**Researcher:** The target is the PH domain of Xenopus tropicalis insulin receptor substrate 1: DIKKCGYLRKQKSMRKRYFVLRCPGTRGPARLEYYENEKKFRVAEGSGGPRGVLNLEEAFGVNKRSDAKKRHLLVIYTRDGGLGVSADGEEEQDEWYQAILEVQA

The starting antibody Fv is: VH: QVQLVQSGAEVKKPGASVKVSCKASGYTLDDSSINWMRQAPGQGLEWMGWIYYESGRATYADKFQGRVTFTLDTSISTAYMELSRLRSDDTAVYYCARTIREYAPPLYYWGQGTLVTVSS VL: DVVMTQSPLSLPVTLGQPASISCRSSQSLLITNNYAVVHWYLQKPGQSPQLLIYLNSIRASGVPDRFSGSGSGTDFTLKISRVEAEDVGVYYCMQAFTDPYTFGQGTKLEIK

Backbone model:
């Protein structure tokens, strides 16, 4: 049920996390999970859970943003505020953007 | 129910420092921040900065850079704001407020405010 | 820094009548789906500010539906359809689009 995974940086905390985008299904809604690193993700597949989860059914917008200090920023907005992540480049930013839109459809 | 309880009013002389506490109940989220604001008598609200719970990273408004320090003691769910080299125009009510997510956050929950009076 | 400019600064209103408060930003605060990163607070006399409207248009929990927010990009309005005595206080808009977060000057609403 994984659509896309890889490292992104949470912008406010400056923490690099391993993000896992999951399709909706019997295991839950469309959602964006993150783990401390890929190793933690692989261990969690057997016995644990992610460090954090954003329910994409509750998201009302996804923005690509660029500002002076944060390149290739992607913000996912919910009613409680947003999760901001940055990619290493424009192509990766766009791939994540499109993947998130696809799982929300 | 989330509550933010701040320490009591303080009277200080110019040149001193003040440390205001903000204790949050019923809460632990990685994405949350504690924001600090102040309000001089008869004046509007002024944002001083935030401290991000998960990492302890703090951001300060330029006006306060070098004079203010935010800290956390997560074991007792308490944030602190310390303002040094106080001046009379630092007299204000200081507020803490908590967010839920890190981006574009509304300030959902506010403390009751702490009056700091700076006079000779 | 993003400047938030409120008008009017003083707003006397007859009980039961509508009220409207304007807030203008020095840059666009718009995000997707017509939301903007503008939050509105009410500070009642002697109290801490409380959240009324966030993301321009969403009412906070427990806020009566006589309060609404609207606007676009740089020009935002808080409306109260029928002012009640409990609505007295100072209203602030705030942008949280970018650091530093900034507030408008405040609008003092009074019953005349």
């Amino acid at each position: 049920d994984i659509k896309k995974c890889g490292y992104l940086r949470k912008q406010k905390s400056m923490r690099k996390r391993y993000f896992v985008l999951r399709c909706p299904g019997t295991r839950g809604p469309a959602r964006l999970e993150y783990y401390e690193n890929e190793k933690k993700f692989r261990v969690a597949e057997g016995s644990g859970g992610p460090r954090g989860v954003l329910n994409l059914e509750e998201a009302f917008g996804v923005n690509k943003r660029s500002d002076a200090k944060k390149r290739h920023l992607l913000v996912i907005y919910t009613r409680d505020g947003g999760l901001g992540v940055s990619a290493d480049g424009e192509e990766e930013q766009d791939e994540w953007y499109q993947a998130i839109l696809e799982v929300q459809a | 129910q989330v509550q933010l309880v701040q320490s009591g009013a303080e009277v200080k002389k110019p040149g001193a420092s003040v440390k205001v506490s903000c204790k949050a109940s019923g809460y632990t989220l990685d994405d949350s921040s504690i924001n600090w604001m102040r309000q001089a008598p008869g004046q509007g609200l002024e944002w001083m900065g935030w401290i991000y719970y998960e990492s302890g990273r703090a951001t300060y408004a330029d006006k306060f850079q070098g004079r203010v320090t935010f800290t956390l003691d997560t074991s007792i769910s308490t944030a602190y704001m310390e303002l040094s080299r106080l001046r009379s125009d630092d007299t204000a009510v200081y507020y803490c407020a908590r967010t839920i997510r890190e981006y574009a956050p509304p300030l959902y929950y506010w403390g009751q405010g702490t009056l700091v009076t700076v006079s000779s | 820094d993003v400047v938030m400019t409120q008008s009017p600064l003083s707003l006397p209103v007859t009980l039961g009548q509508p009220a409207s408060i304007s807030c203008r930003s020095s840059q666009s605060l718009l995000i997707t789906n017509n939301y903007a990163v503008v939050h509105w607070y009410l500070q009642k006399p002697g109290q801490s500010p409380q959240l009324l409207i966030y993301l321009n248009s969403i009412r906070a929990s427990g806020v009566p539906d006589r309060f609404s927010g609207s606007g676009s990009g740089t020009d935002f309005t808080l409306k109260i359809s029928r002012v009640e005595a409990e609505d007295v206080g100072v209203y602030y808009c705030m942008q949280a689009f970018t650091d530093p977060y900034t507030f408008g000057q405040g609008t003092k609403l009074e019953i005349k």

How does it sit?

**Modeller:** Every structure, gain, loss and neutral result here is a computational estimate, not a measurement. Numbering is sequential along each chain; residues marked heavy or light are the antibody's, and the rest are the target's.

Heavy D30, D31 and E54 meet a basic patch of K10, R15, R17 and R51. Heavy CDR-H3 pairs its backbone with the D80–G82 loop, while the light chain covers F60, Y77 and R79.

**Researcher:** What does heavy E102D/P106I do?

**Modeller:** The glutamate contacts K12, G82 and L83; the proline grazes D80. The candidate ranks better and becomes the parent sequence. Aspartate keeps the G82 backbone pairing and hydrogen-bonds to G84's backbone, while isoleucine rests against G81. Either swap may improve the loop's fit.

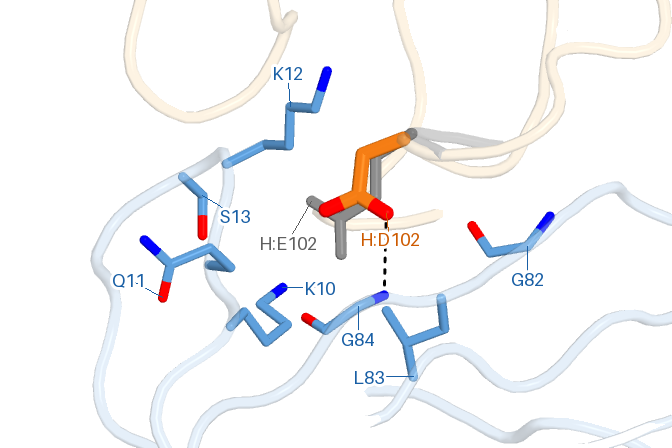
Heavy E102D near K12, G82 and G84, with the old side chain gray, the new orange and the target blue. The close-ups each come from a single predicted structure, whose polar contacts are dashed; the text follows the consensus of the predictions, so the two can differ.

**Researcher:** And heavy I100F/Y103R?

**Modeller:** The isoleucine touches D80; the tyrosine spans K12, L73, V75, G82 and G84. The predicted loss is large. Phenylalanine still meets D80, but heavy 102 and 103 lose their backbone pairing with G82. Arginine may suit this partly hydrophobic surface poorly, though neither swap is isolated.

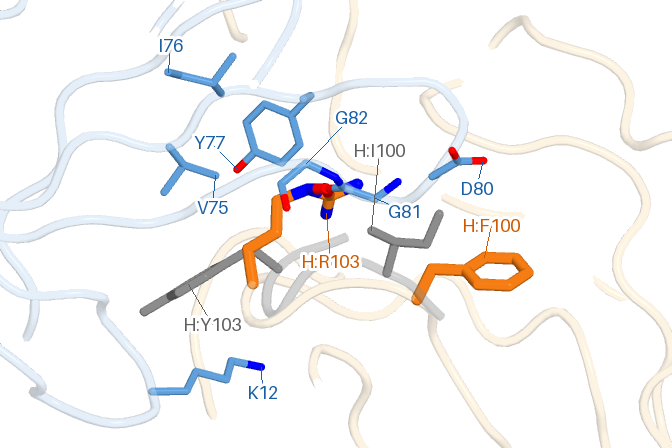
Heavy I100F/Y103R near V75, D80 and G82.

**Researcher:** What about heavy A104Y/I106H with light F97L?

**Modeller:** The original residues touch Y77, G81 and R65, respectively. This ranks worse. Tyrosine adds V75 and histidine bonds to R79's backbone, but leucine scarcely reaches R65, which may outweigh those additions.

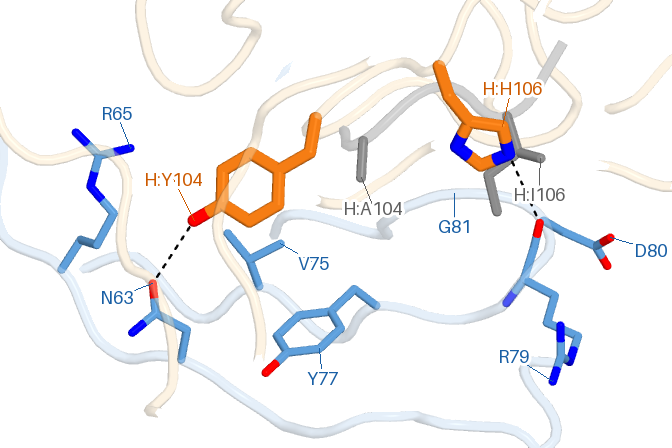
Heavy A104Y/I106H near V75, Y77 and R79.

**Researcher:** And light V37M/F97L?

**Modeller:** Valine lies against Y77, phenylalanine against R65. The result is a predicted loss. Methionine retains Y77, while leucine again largely releases R65. An aromatic face may suit that arginine, although both leucine candidates carry other swaps.

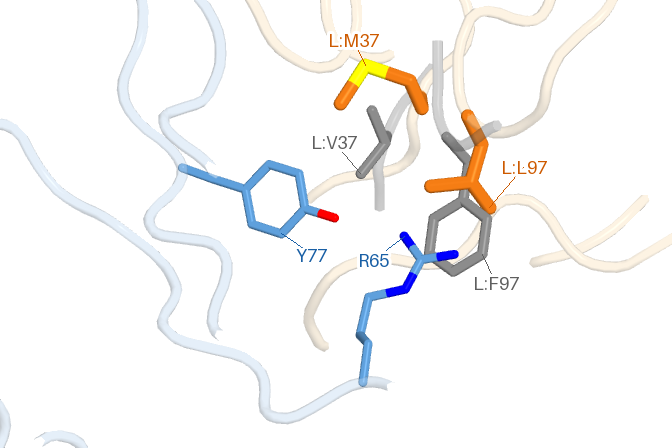
Light V37M/F97L beside Y77 and R65.

**Researcher:** How does heavy Y103V fare?

**Modeller:** It replaces the tyrosine spanning K12 and the surface around V75, and ranks worse. Valine keeps V75 and G82 and adds L83, but gives up K12, L73 and G84. It may restrict the loop through its branching without supplying the ring's coverage.

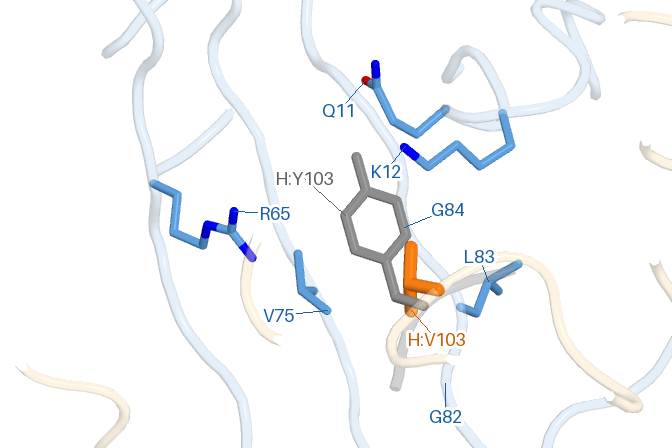
Heavy Y103V near V75, G82 and L83.

**Researcher:** What of heavy R57E/R101G with light I58L?

**Modeller:** Heavy R57 contacts K12 and M14, heavy R101 meets V53 and D80–G82, and light I58 touches F60. The candidate ranks worse. Glutamate pairs with K69 and R71, and leucine adds R79, but glycine offers only a backbone bond to D80. Losing arginine's packing there may contribute.

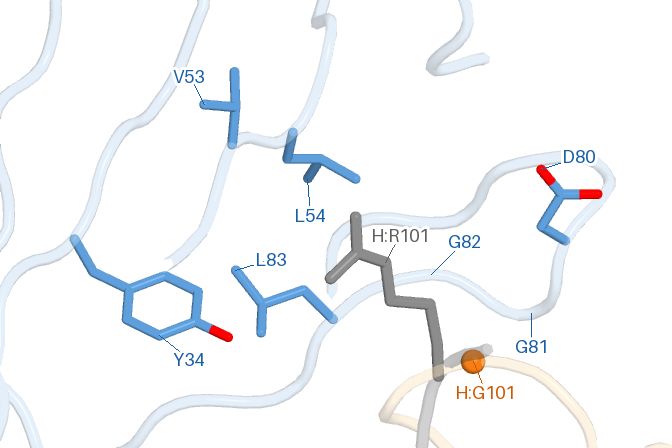
Heavy R101G near V53 and D80–G82.

**Researcher:** And light I31V?

**Modeller:** The isoleucine sits against N63 and Y77. The ranking is essentially unchanged, so the parent sequence stays. Valine retains Y77 and exchanges N63 for F60, apparently an even trade.

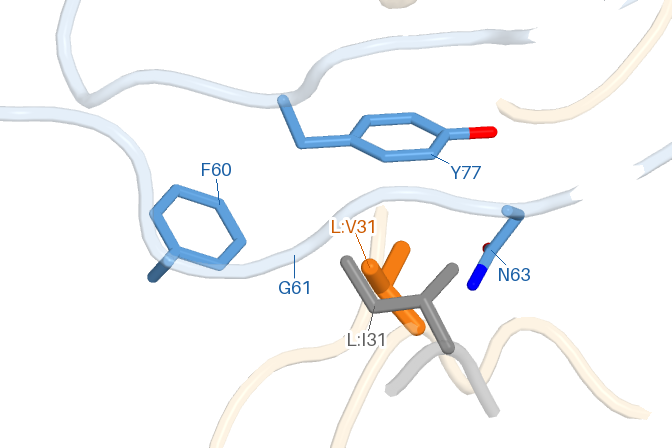
Light I31V near F60, N63 and Y77.

**Researcher:** What happens with heavy E54W and light Y54D?

**Modeller:** The glutamate forms salt bridges with R15 and R51; the tyrosine leans on R79. A large predicted loss follows. Aspartate pairs with R79, but tryptophan finds no lasting contact and the antibody shifts. Removing an acid from the basic patch is a plausible cause.

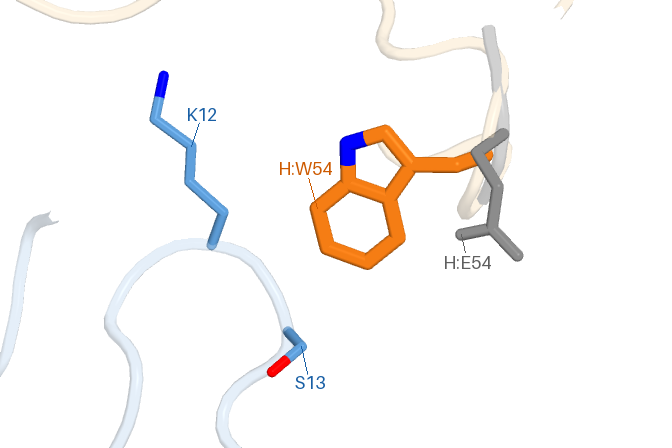
Heavy E54W near K12 and S13, with the old binder overlaid on the new pose.

**Researcher:** And heavy E54D?

**Modeller:** This replaces the same glutamate bridging R15 and R51. It brings a predicted gain and joins the parent sequence. Aspartate pairs with K10 and R17, and its backbone bonds to R15. Heavy D30 and S55 gain hydrogen bonds too, suggesting that the shorter acid seats these loops better.

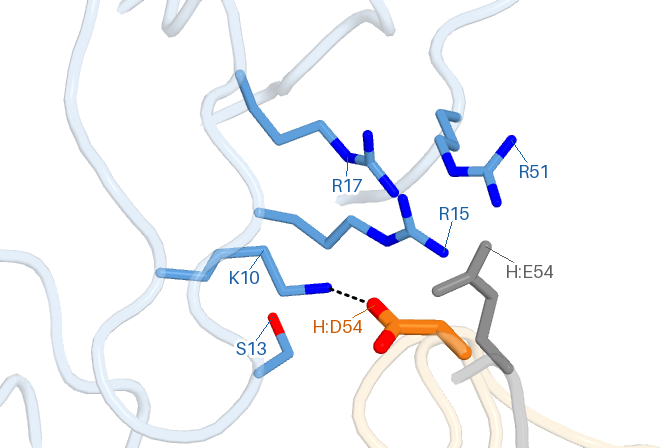
Heavy E54D among K10, R15, R17 and R51.

**Researcher:** How about heavy Y103H/I106Y?

**Modeller:** The tyrosine's contacts include K12, L73, V75 and G82; the isoleucine touches G81. Together the swaps rank worse. Histidine bonds to G84's backbone but leaves L73 and V75, while the new tyrosine lies along T78–G81. Heavy D54 also loses K10, so the cost may extend beyond this loop.

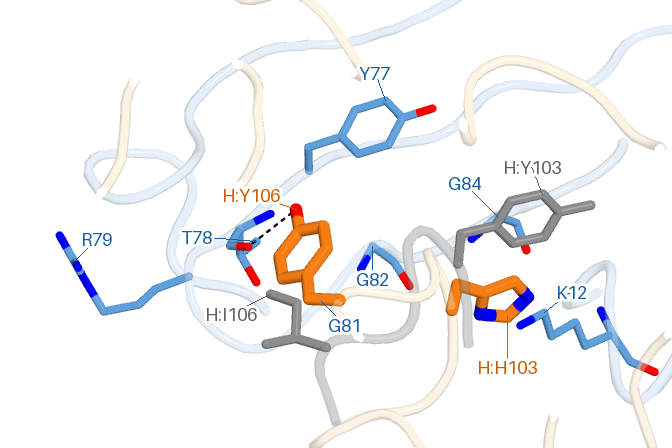
Heavy Y103H/I106Y near T78, G81 and G84.

**Researcher:** And heavy I100L?

**Modeller:** The isoleucine touches D80. The prediction is neutral, and the swap is not kept. Leucine makes the same contact, so these similar side chains seem interchangeable here.

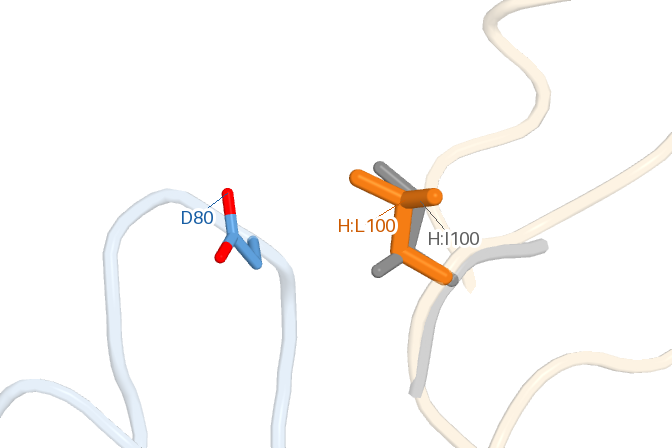
Heavy I100L beside D80.

**Researcher:** What does heavy D31V/S55Q/I106Q do?

**Modeller:** Aspartate engages K10 and Y34, serine S13 and R15, and isoleucine G81. This ranks far worse. Valine makes no stable contact, heavy Q55 keeps only R15, and heavy Q106 merely brushes R79. Lost polar bonds around the basic patch probably contribute.

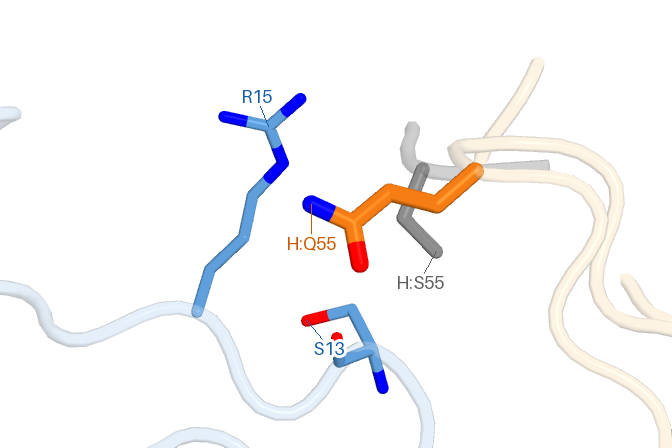
Heavy S55Q beside S13 and R15.

**Researcher:** And heavy D31E with light V37P?

**Modeller:** The aspartate holds K10 and Y34; the valine meets Y77. There is a predicted loss. Glutamate keeps Y34 but not K10, and proline leaves Y77. Acid length, lost packing or both could be responsible.

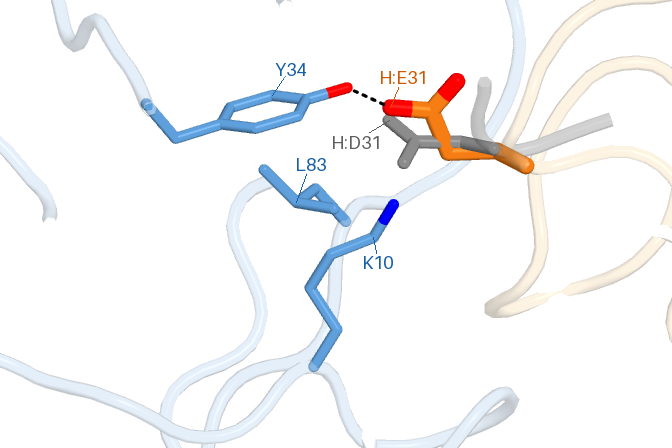
Heavy D31E near K10 and Y34.

**Researcher:** What about heavy D102L/I106Y with light F97W?

**Modeller:** Aspartate contacts K12, G82 and G84, isoleucine G81, and phenylalanine R65. The candidate ranks far worse. Tryptophan preserves the R65 contacts, but leucine only skims K12, and tyrosine R79. That suggests the damage lies in heavy CDR-H3.

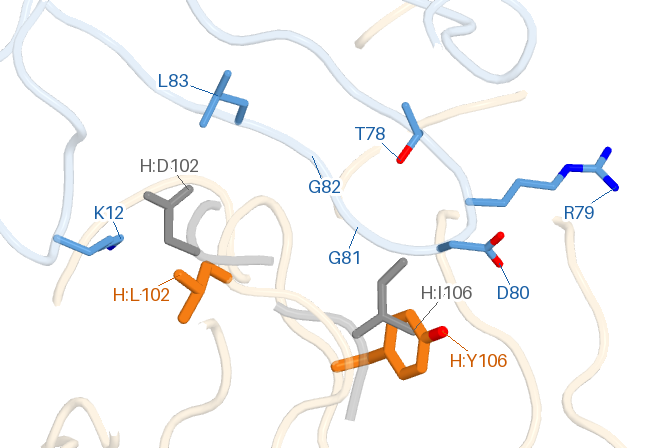
Heavy D102L/I106Y near K12, R79 and G82.

**Researcher:** And heavy Y103G with light I31V/Y54Q?

**Modeller:** Heavy Y103 covers Q11, K12, L73, V75, G82 and G84; light I31 touches Y77, and light Y54 meets R79. This ranks better and becomes the parent sequence. Glycine keeps the G82 backbone bond, and both it and heavy A104 now pair with G81. Valine adds F60, and glutamine bonds to R79's backbone. Glycine's flexibility may allow backbone pairing that offsets the missing ring, but its contribution is not isolated.

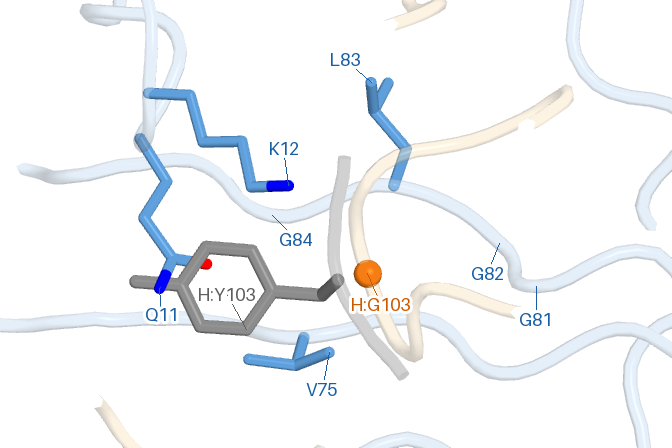
Heavy Y103G near V75, G81 and G82.

**Researcher:** Which design is best overall?

**Modeller:** The one carrying heavy E54D/E102D/Y103G/P106I and light I31V/Y54Q: VH: QVQLVQSGAEVKKPGASVKVSCKASGYTLDDSSINWMRQAPGQGLEWMGWIYYDSGRATYADKFQGRVTFTLDTSISTAYMELSRLRSDDTAVYYCARTIRDGAPILYYWGQGTLVTVSS VL: DVVMTQSPLSLPVTLGQPASISCRSSQSLLVTNNYAVVHWYLQKPGQSPQLLIQLNSIRASGVPDRFSGSGSGTDFTLKISRVEAEDVGVYYCMQAFTDPYTFGQGTKLEIK

It ranks far better than the start, with a confidently predicted interface.

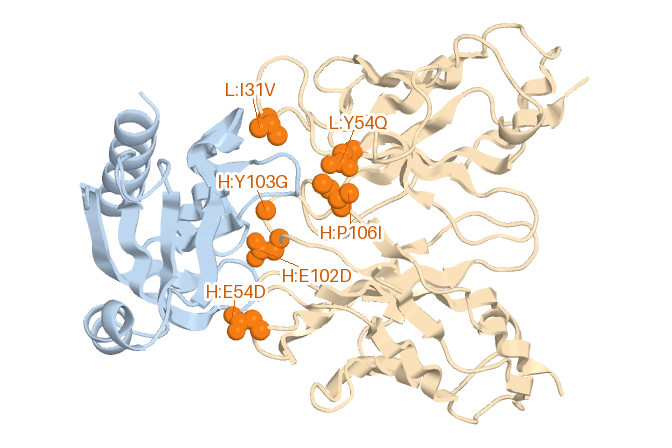
The final complex, with the target pale blue, the binder pale orange and changed side chains as orange spheres.

**Researcher:** So what does this target want?

**Modeller:** The predictions favor short acids at heavy 30, 31 and 54 facing the basic patch, with the clearest evidence for heavy D54. Along D80–G84, they favor packing by heavy R101 and backbone pairing by heavy D102, G103 and A104, with heavy I106 alongside. On the light chain, they favor compact hydrophobic residues at 31 and 37 against Y77 and an aromatic at 97 against R65, and they accommodate glutamine at 54 beside R79.

They disfavor replacing those acids with hydrophobic residues, or putting valine at heavy 103. Arginine or histidine there, glycine at heavy 101, and rings or glutamine at heavy 106 also accompany predicted losses, though only in combination with other swaps.